# Mutating a nanobody against a VOC domain-containing protein

Our target was a VOC domain-containing protein.

Target sequence: MAAPRSLFHLAYHVRDLNVSRQFYKSVLGCREGRSTDTWVDFDFFGHQISLHLGEPFKTTNTGKVGDHMVPMPHLGVILEYPEWRSLADRLIDAKTEFVMEPQIRFEGQPGEQYTMFFRDPSGNPIEVKGFKDLATVYNA

Starting nanobody, numbered sequentially along the chain: EVQLVESGGGLVQPGRSLTLSCAASGFTSRIFYMGWYRQAPGKQRELVAAIVSGIAYYADSVKGRFTISRDNAKNSIYLQMNSLRPEDTALYYCAATSSDSSDLYWGQGTQVTVSS

Modelled complex:
């Protein structure tokens, strides 16, 4: 049995830990890890993010994705389609104002994928992609 | 130029209600985040409530008593504060940012005093 041993780790600032917990746990479904008065870890779809109290990262809407200019930099994750669809439905039910609404891209082409783009409560940009087959994430 | 103008503060007795308003102008793109913060004397500024990408969030201390709402046509948010307590006494600030910036813009604040 051989599985990847390394996990991705990213830390960024949030404006309020309790509000961030409400979003990451209840809306995104992430499991909370360790915490202190000034930071909290989350299991972010199998990877670790650490949310620290502070001024959020500055971003610019300079990433061209189709007809959209998305925030740069951003955090992302690529999910299998059933997980992506489930998350998209939860965000829609929560009446999320998306940067890019849940949509299919490159439909019918080798690079066919699903995507959505939103922000956490501190404005940190997040993109979630979905693929019906993760072996195809680099196909064109 | 971006401006945020708060109104609706005042002196009220415990158990009463107030509605705060914040009008935003000067943003050149869609407002993504609007929220209310408060700062009591000698304390740090804390988040009270926010609407972020259409989702309302509340501090634990006000959940169930305060309601934030947004009027997108007027670029305004409101904070309905019910069952006010002396510990809600603070200078209340409106804050906002747009989808093309991470900078948070602040109003000058409106004073809320809850006292007998």
């Amino acid at each position: 049995m051989a599985a990847p041993r390394s996990l991705f780790h990213l830390a960024y600032h949030v404006r309020d830990l309790n509000v961030s917990r409400q979003f990451y746990k209840s809306v995104l479904g992430c499991r909370e890890g360790r915490s202190t008065d000034t930071w909290v870890d989350f299991d972010f779809f199998g990877h670790q993010i650490s949310l620290h109290l502070g001024e959020p990262f500055k971003t610019t809407n300079t990433g061209k994705v189709g007809d959209h200019m998305v925030p740069m930099p951003h955090l992302g994750v690529i999910l299998e389609y059933p997980e992506w669809r489930s998350l998209a439905d939860r965000l829609i039910d929560a009446k999320t104002e998306f940067v890019m609404e849940p949509q299919i891209r490159f439909e019918g082409q080798p690079g066919e994928q699903y995507t959505m783009f939103f922000r956490d409560p501190s404005g940190n940009p997040i993109e979630v992609k979905g693929f019906k087959d993760l072996a195809t994430v680099y196909n064109a | 130029e971006v401006q945020l103008v708060e109104s609706g503060g005042g002196l009220v007795q415990p158990g009463r209600s107030l509605t705060l308003s914040c009008a935003a102008s000067g943003f050149t793109s869609r407002i993504f985040y609007m929220g209310w913060y408060r700062q009591a004397p000698g304390k740090q500024r804390e988040l009270v409530a926010a609407i972020v990408s259409g989702i309302a969030y509340y501090a634990d201390s006000v959940k169930g008593r305060f309601t934030i709402s947004r009027d997108n046509a007027k670029n305004s948010i409101y904070l309905q504060m019910n069952s006010l307590r002396p510990e809600d006494t603070a200078l209340y600030y409106c804050a906002a940012t747009s989808s093309d910036s991470s900078d948070l813009y602040w109003g000058q604040g409106t004073q809320v005093t809850v006292s007998s």

Every structure and binding outcome here was predicted by computation, and none was measured in an experiment.

## G54K+Y57V

The first candidate changed two residues in the nanobody's CDR2 loop. G54 grazed target A94, K95 and E97, while Y57 lay against target V19, Q22, F23 and P121. With the starting design as parent and baseline, the pair lowered predicted affinity and was dropped. No reliable binding geometry emerged. Valine may have been too short to cover that largely nonpolar patch, but the lysine could also have been responsible.

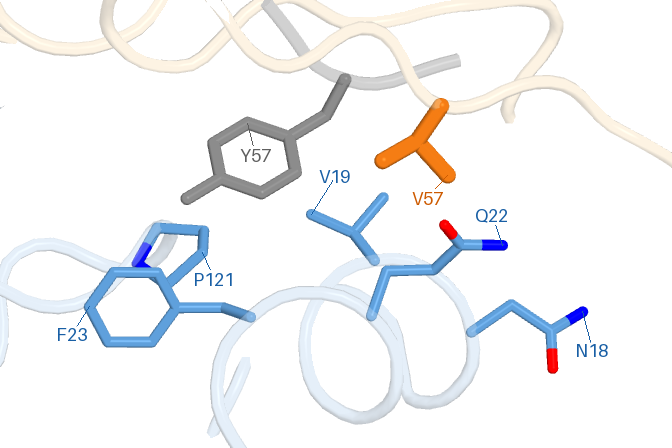
Binder Y57V, with the old side chain in gray, the new one in orange, and target N18, V19, Q22, F23 and P121 in blue. In every panel, a dashed line is a polar contact in that particular model; some don't hold up in repeat predictions, and the text doesn't count them.

## I55R+L104E

Binder I55, in CDR2, rested on target A94, and L104, in CDR3, leaned on target R15. What I55R+L104E did to predicted binding was reduce it, so the parent stayed. The candidate could not be placed with confidence. A glutamate near an arginine might sound attractive, but both mutations put charge where a hydrophobic side chain had made contact, and either could have been costly.

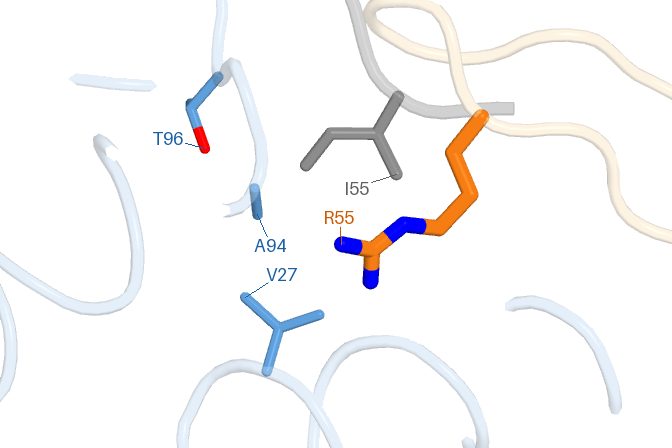
Binder I55R beside target V27, A94 and T96.

## G54L+S99Y

Next, two small binder residues grew. G54 sat lightly against the target, and S99, in CDR3, made backbone hydrogen bonds to target N61 and R119. The predicted change in binding was a decrease, and neither mutation was kept. The arrangement of the complex was uncertain, so crowding at either position was only a guess.

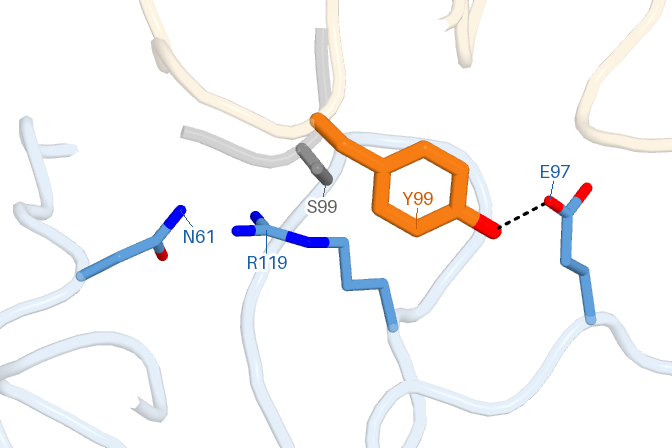
Binder S99Y with target N61, E97 and R119.

## Y57A+D100R

This candidate removed the binder's Y57 ring from the patch around target V19 and reversed the charge of D100, a CDR3 residue that brushed target T59 and N61. Against the parent, the pair lowered computed affinity and was discarded. There were no trustworthy new contacts to read. Losing the ring was again a plausible cause, although the arginine's effect could not be separated from it.

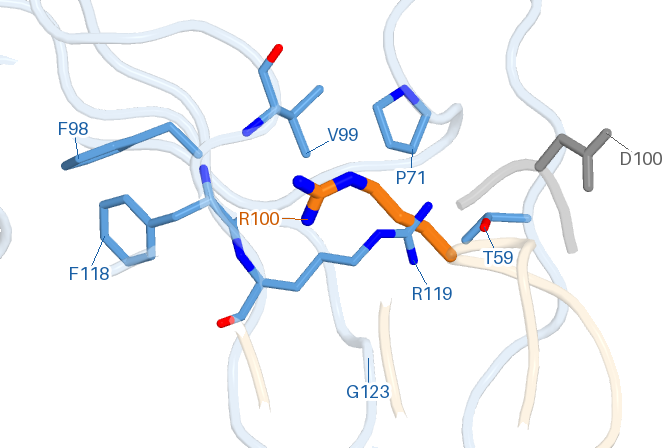
Binder D100R, laid onto the parent's pose, with target T59, P71, F98, V99, F118, R119 and G123.

## L104I

Here binder L104, the neighbor of target R15, became its isomer. What this did to predicted binding was essentially nothing, and leucine stayed. Isoleucine only skimmed R15, and the salt bridge from binder D103 to target K58 disappeared. Apparently this end of CDR3 could tolerate some loosening.

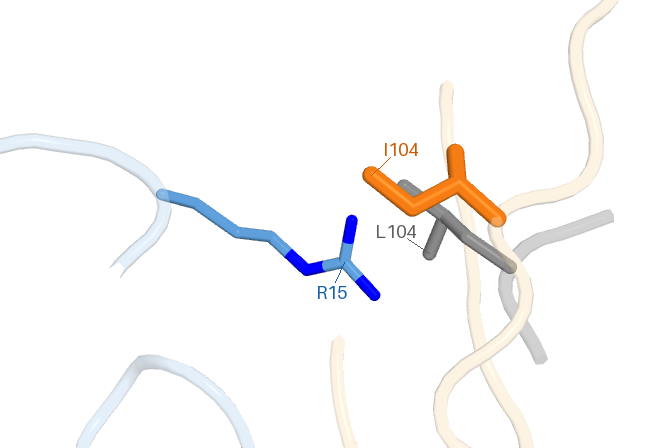
Binder L104I next to target R15.

## F32R

In CDR1, binder F32 sat against target R119 and G123. For F32R, the modelled change in binding was a decrease, so phenylalanine remained. No convincing complex was found, but this time a single mutation was responsible. An aromatic ring can lie along an arginine and over a glycine's exposed backbone. The replacement probably gave up that fit while bringing positive charges together.

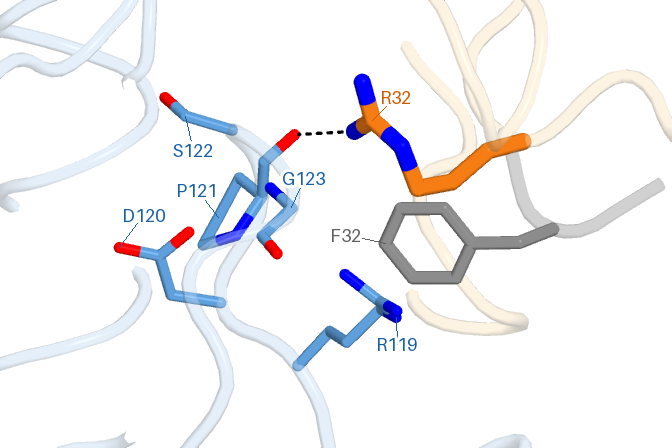
Binder F32R with target R119, D120, P121, S122 and G123.

## D100T

Binder D100, in marginal contact with target T59 and N61, became a neutral threonine. The mutation kept predicted affinity at about the parent's baseline and was not adopted. T100 made a backbone hydrogen bond to target N61, while binder L47 lost touch with target V19 and binder S102 with target K58. The gain and losses may have cancelled.

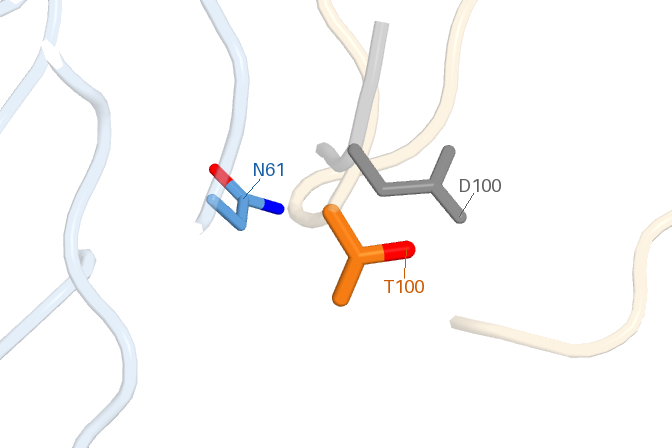
Binder D100T beside target N61.

## Y33F+S101T

Both of these mutations were conservative. Binder Y33, in CDR1, just reached target P121, and S101, in CDR3, had no persistent partner. The pair did essentially nothing to computed binding, and the parent stood. F33 still only grazed P121, and T101 found no lasting contact, suggesting that neither the lost hydroxyl nor the added methyl mattered much.

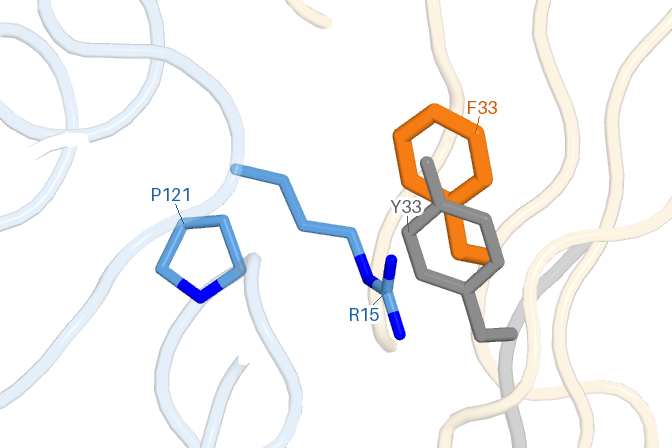
Binder Y33F with target R15 and P121.

## A56P+T97Q

Neither binder A56, in CDR2, nor T97, in CDR3, touched the target consistently. The predicted change in binding for A56P+T97Q was an increase, and this candidate became the parent.

P56 still had no regular partner, and Q97 just reached target R15. Meanwhile, binder L47 drew away from target V19, and binder I55 loosened against target A94. These contacts did not explain the gain. Proline may have stiffened CDR2, or the longer glutamine may have offered R15 a polar partner, but neither was tested alone.

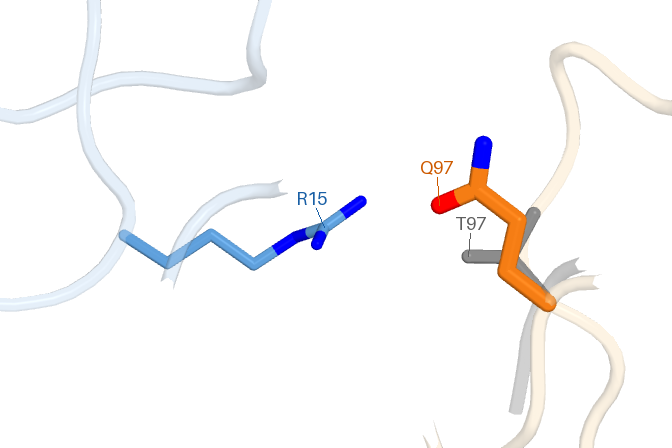
Binder T97Q beside target R15.

## S53N

In the new parent, CDR2 residue S53 nestled against target E97, and their backbones shared a hydrogen bond. From that baseline, S53N lowered predicted affinity and was set aside. Its placement on the target was unreliable. Perhaps the larger asparagine did not fit while the backbones lay so close.

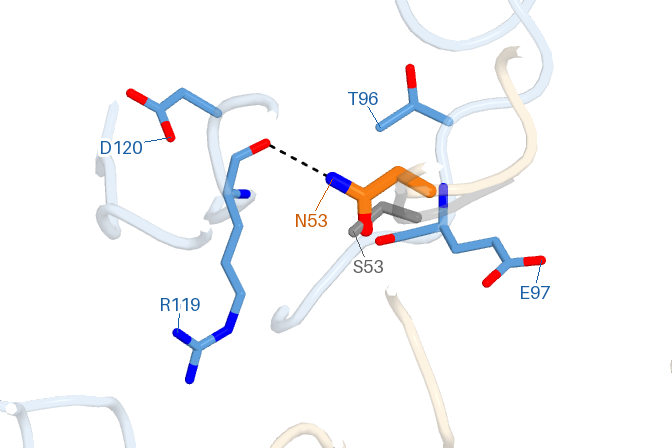
Binder S53N with target T96, E97, R119 and D120.

## G54A+I55R

By now, binder G54 made only glancing contact with target K95 and E97, as did binder I55 with target A94 and T96. What this pair did to predicted binding was reduce it sharply, and the parent was retained. No dependable structure showed why. Both candidates carrying I55R had now lost ground, hinting that a long, charged side chain suited the surface near A94 poorly, though each had carried another mutation.

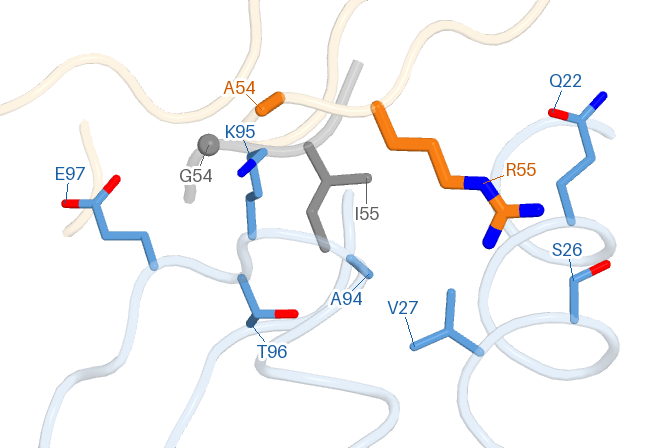
Binder G54A+I55R with target Q22, S26, V27, A94, K95, T96 and E97.

## Y57L+Y58H

Of these adjacent CDR2 tyrosines, Y57 covered target V19, Q22, F23 and P121, while Y58 brushed target Q22. The computed change in binding was a decrease, so both tyrosines stayed. The new contacts could not be established. Valine, alanine and leucine at position 57 had all accompanied predicted losses, suggesting that the patch preferred a broad ring, although no candidate isolated that position.

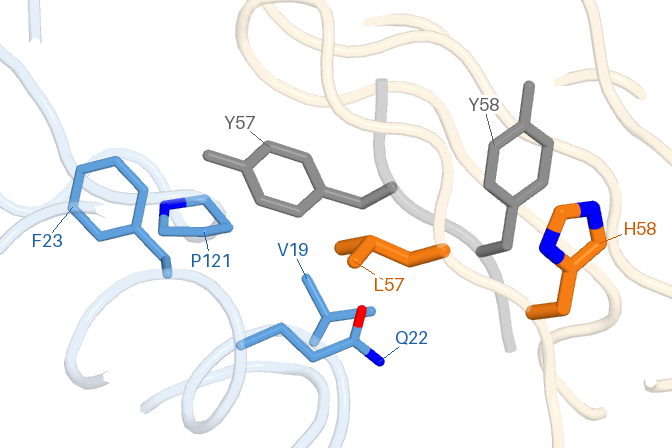
Binder Y57L+Y58H with target V19, Q22, F23 and P121.

## S99L

Back in CDR3, the parent's S99 made a backbone hydrogen bond to target N61. With that parent as the baseline, S99L greatly raised predicted affinity, and it was carried forward alongside A56P+T97Q.

L99 pressed against target E97 and made a backbone hydrogen bond to target R119. Binder F32 now reached E97 too, while binder S53 lost its backbone-to-backbone bond with that residue and binder Y57 left target P121. Even a glutamate has a nonpolar stretch, and leucine probably helped by covering it as the interface resettled. The earlier tyrosine may have been too bulky here, or may have been undermined by G54L.

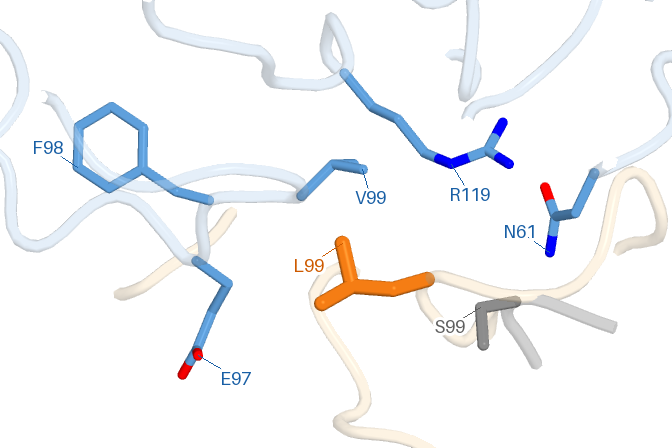
Binder S99L with target N61, E97, F98, V99 and R119.

## S53N on the S99L parent

Binder S53 now rested on target T96 and hydrogen-bonded to the backbone of target E97. What S53N did to modelled binding this time was essentially nothing, and serine stayed. Asparagine reproduced those contacts. Why the difference from before? Plausibly, with the backbone pairing already gone, the loop had room for a larger residue.

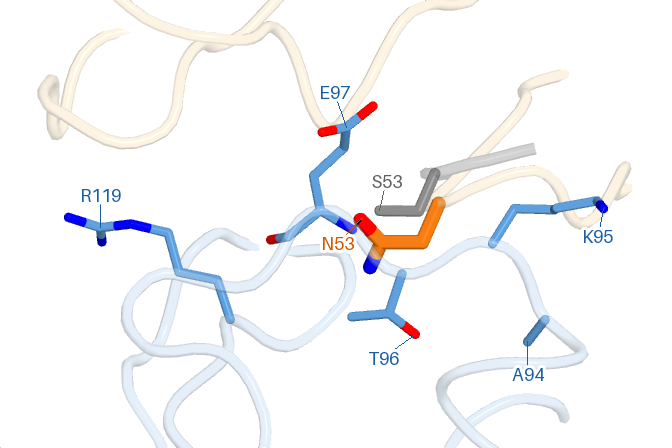
Binder S53N with target A94, K95, T96, E97 and R119.

## S53N+G54A

This candidate changed binder S53, still against target T96 and E97, together with binder G54, which no longer had a steady contact. The predicted change in binding was an increase, and both mutations were kept.

N53 preserved serine's contacts and A54 settled against target K95, while binder S102 lost a hydrogen bond to the backbone of target T59. Because S53N alone had been neutral on this parent, the gain pointed to G54A, at least alongside N53. Its methyl group probably filled a small space by K95. That also cast more suspicion on the arginine in G54A+I55R, although the parent had changed since then.

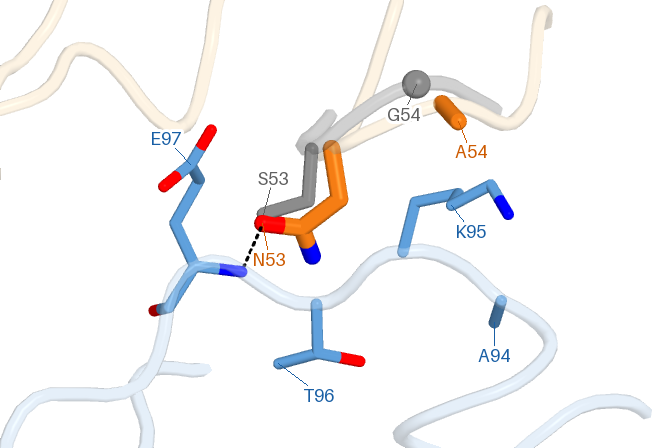
Binder S53N+G54A with target A94, K95, T96 and E97.

## S53N+G54A+A56P+T97Q+S99L

Together, these mutations gave the best design, which had a confidently modelled interface and was predicted to bind far better than the start.

Final sequence: EVQLVESGGGLVQPGRSLTLSCAASGFTSRIFYMGWYRQAPGKQRELVAAIVNAIPYYADSVKGRFTISRDNAKNSIYLQMNSLRPEDTALYYCAAQSLDSSDLYWGQGTQVTVSS

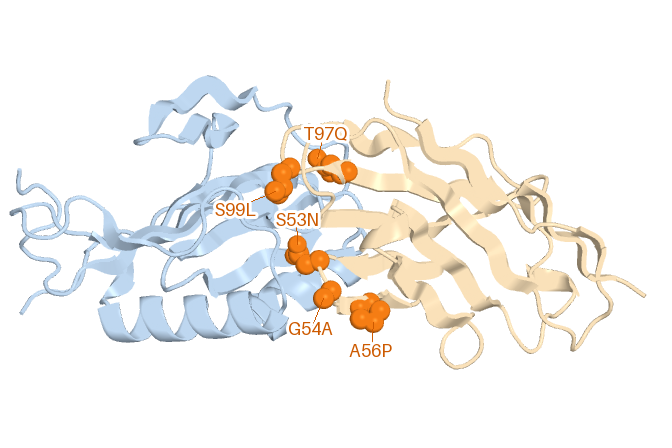
The whole final complex, with the target in pale blue, the binder in pale orange, and side chains that differ from the start as orange spheres.

So what did this target want? The predictions favored a binder gathered around target E97 and R119, with leucine at 99, an aromatic ring at 32, and R30 forming a salt bridge to E97 and a hydrogen bond to the backbone of target F98.

In CDR2, they favored a small polar residue at 53 bonding to the E97 backbone, alanine at 54 against target K95, and V52 and Y57 covering target P121 and V19, respectively. P56 and Q97 earned their place only as a pair, with Q97 ultimately hydrogen-bonding to target R15. Binder S102 and L104 also engaged R15, the acidic D103 paired with target K58, and framework L47 rested on target D16.

The predictions argued against arginine at binder position 32, and against asparagine at 53 before L99 was present. More tentatively, since the evidence came from paired mutations, they disfavored charge at 55 or 104, large side chains at 54, and removal of the ring at 57.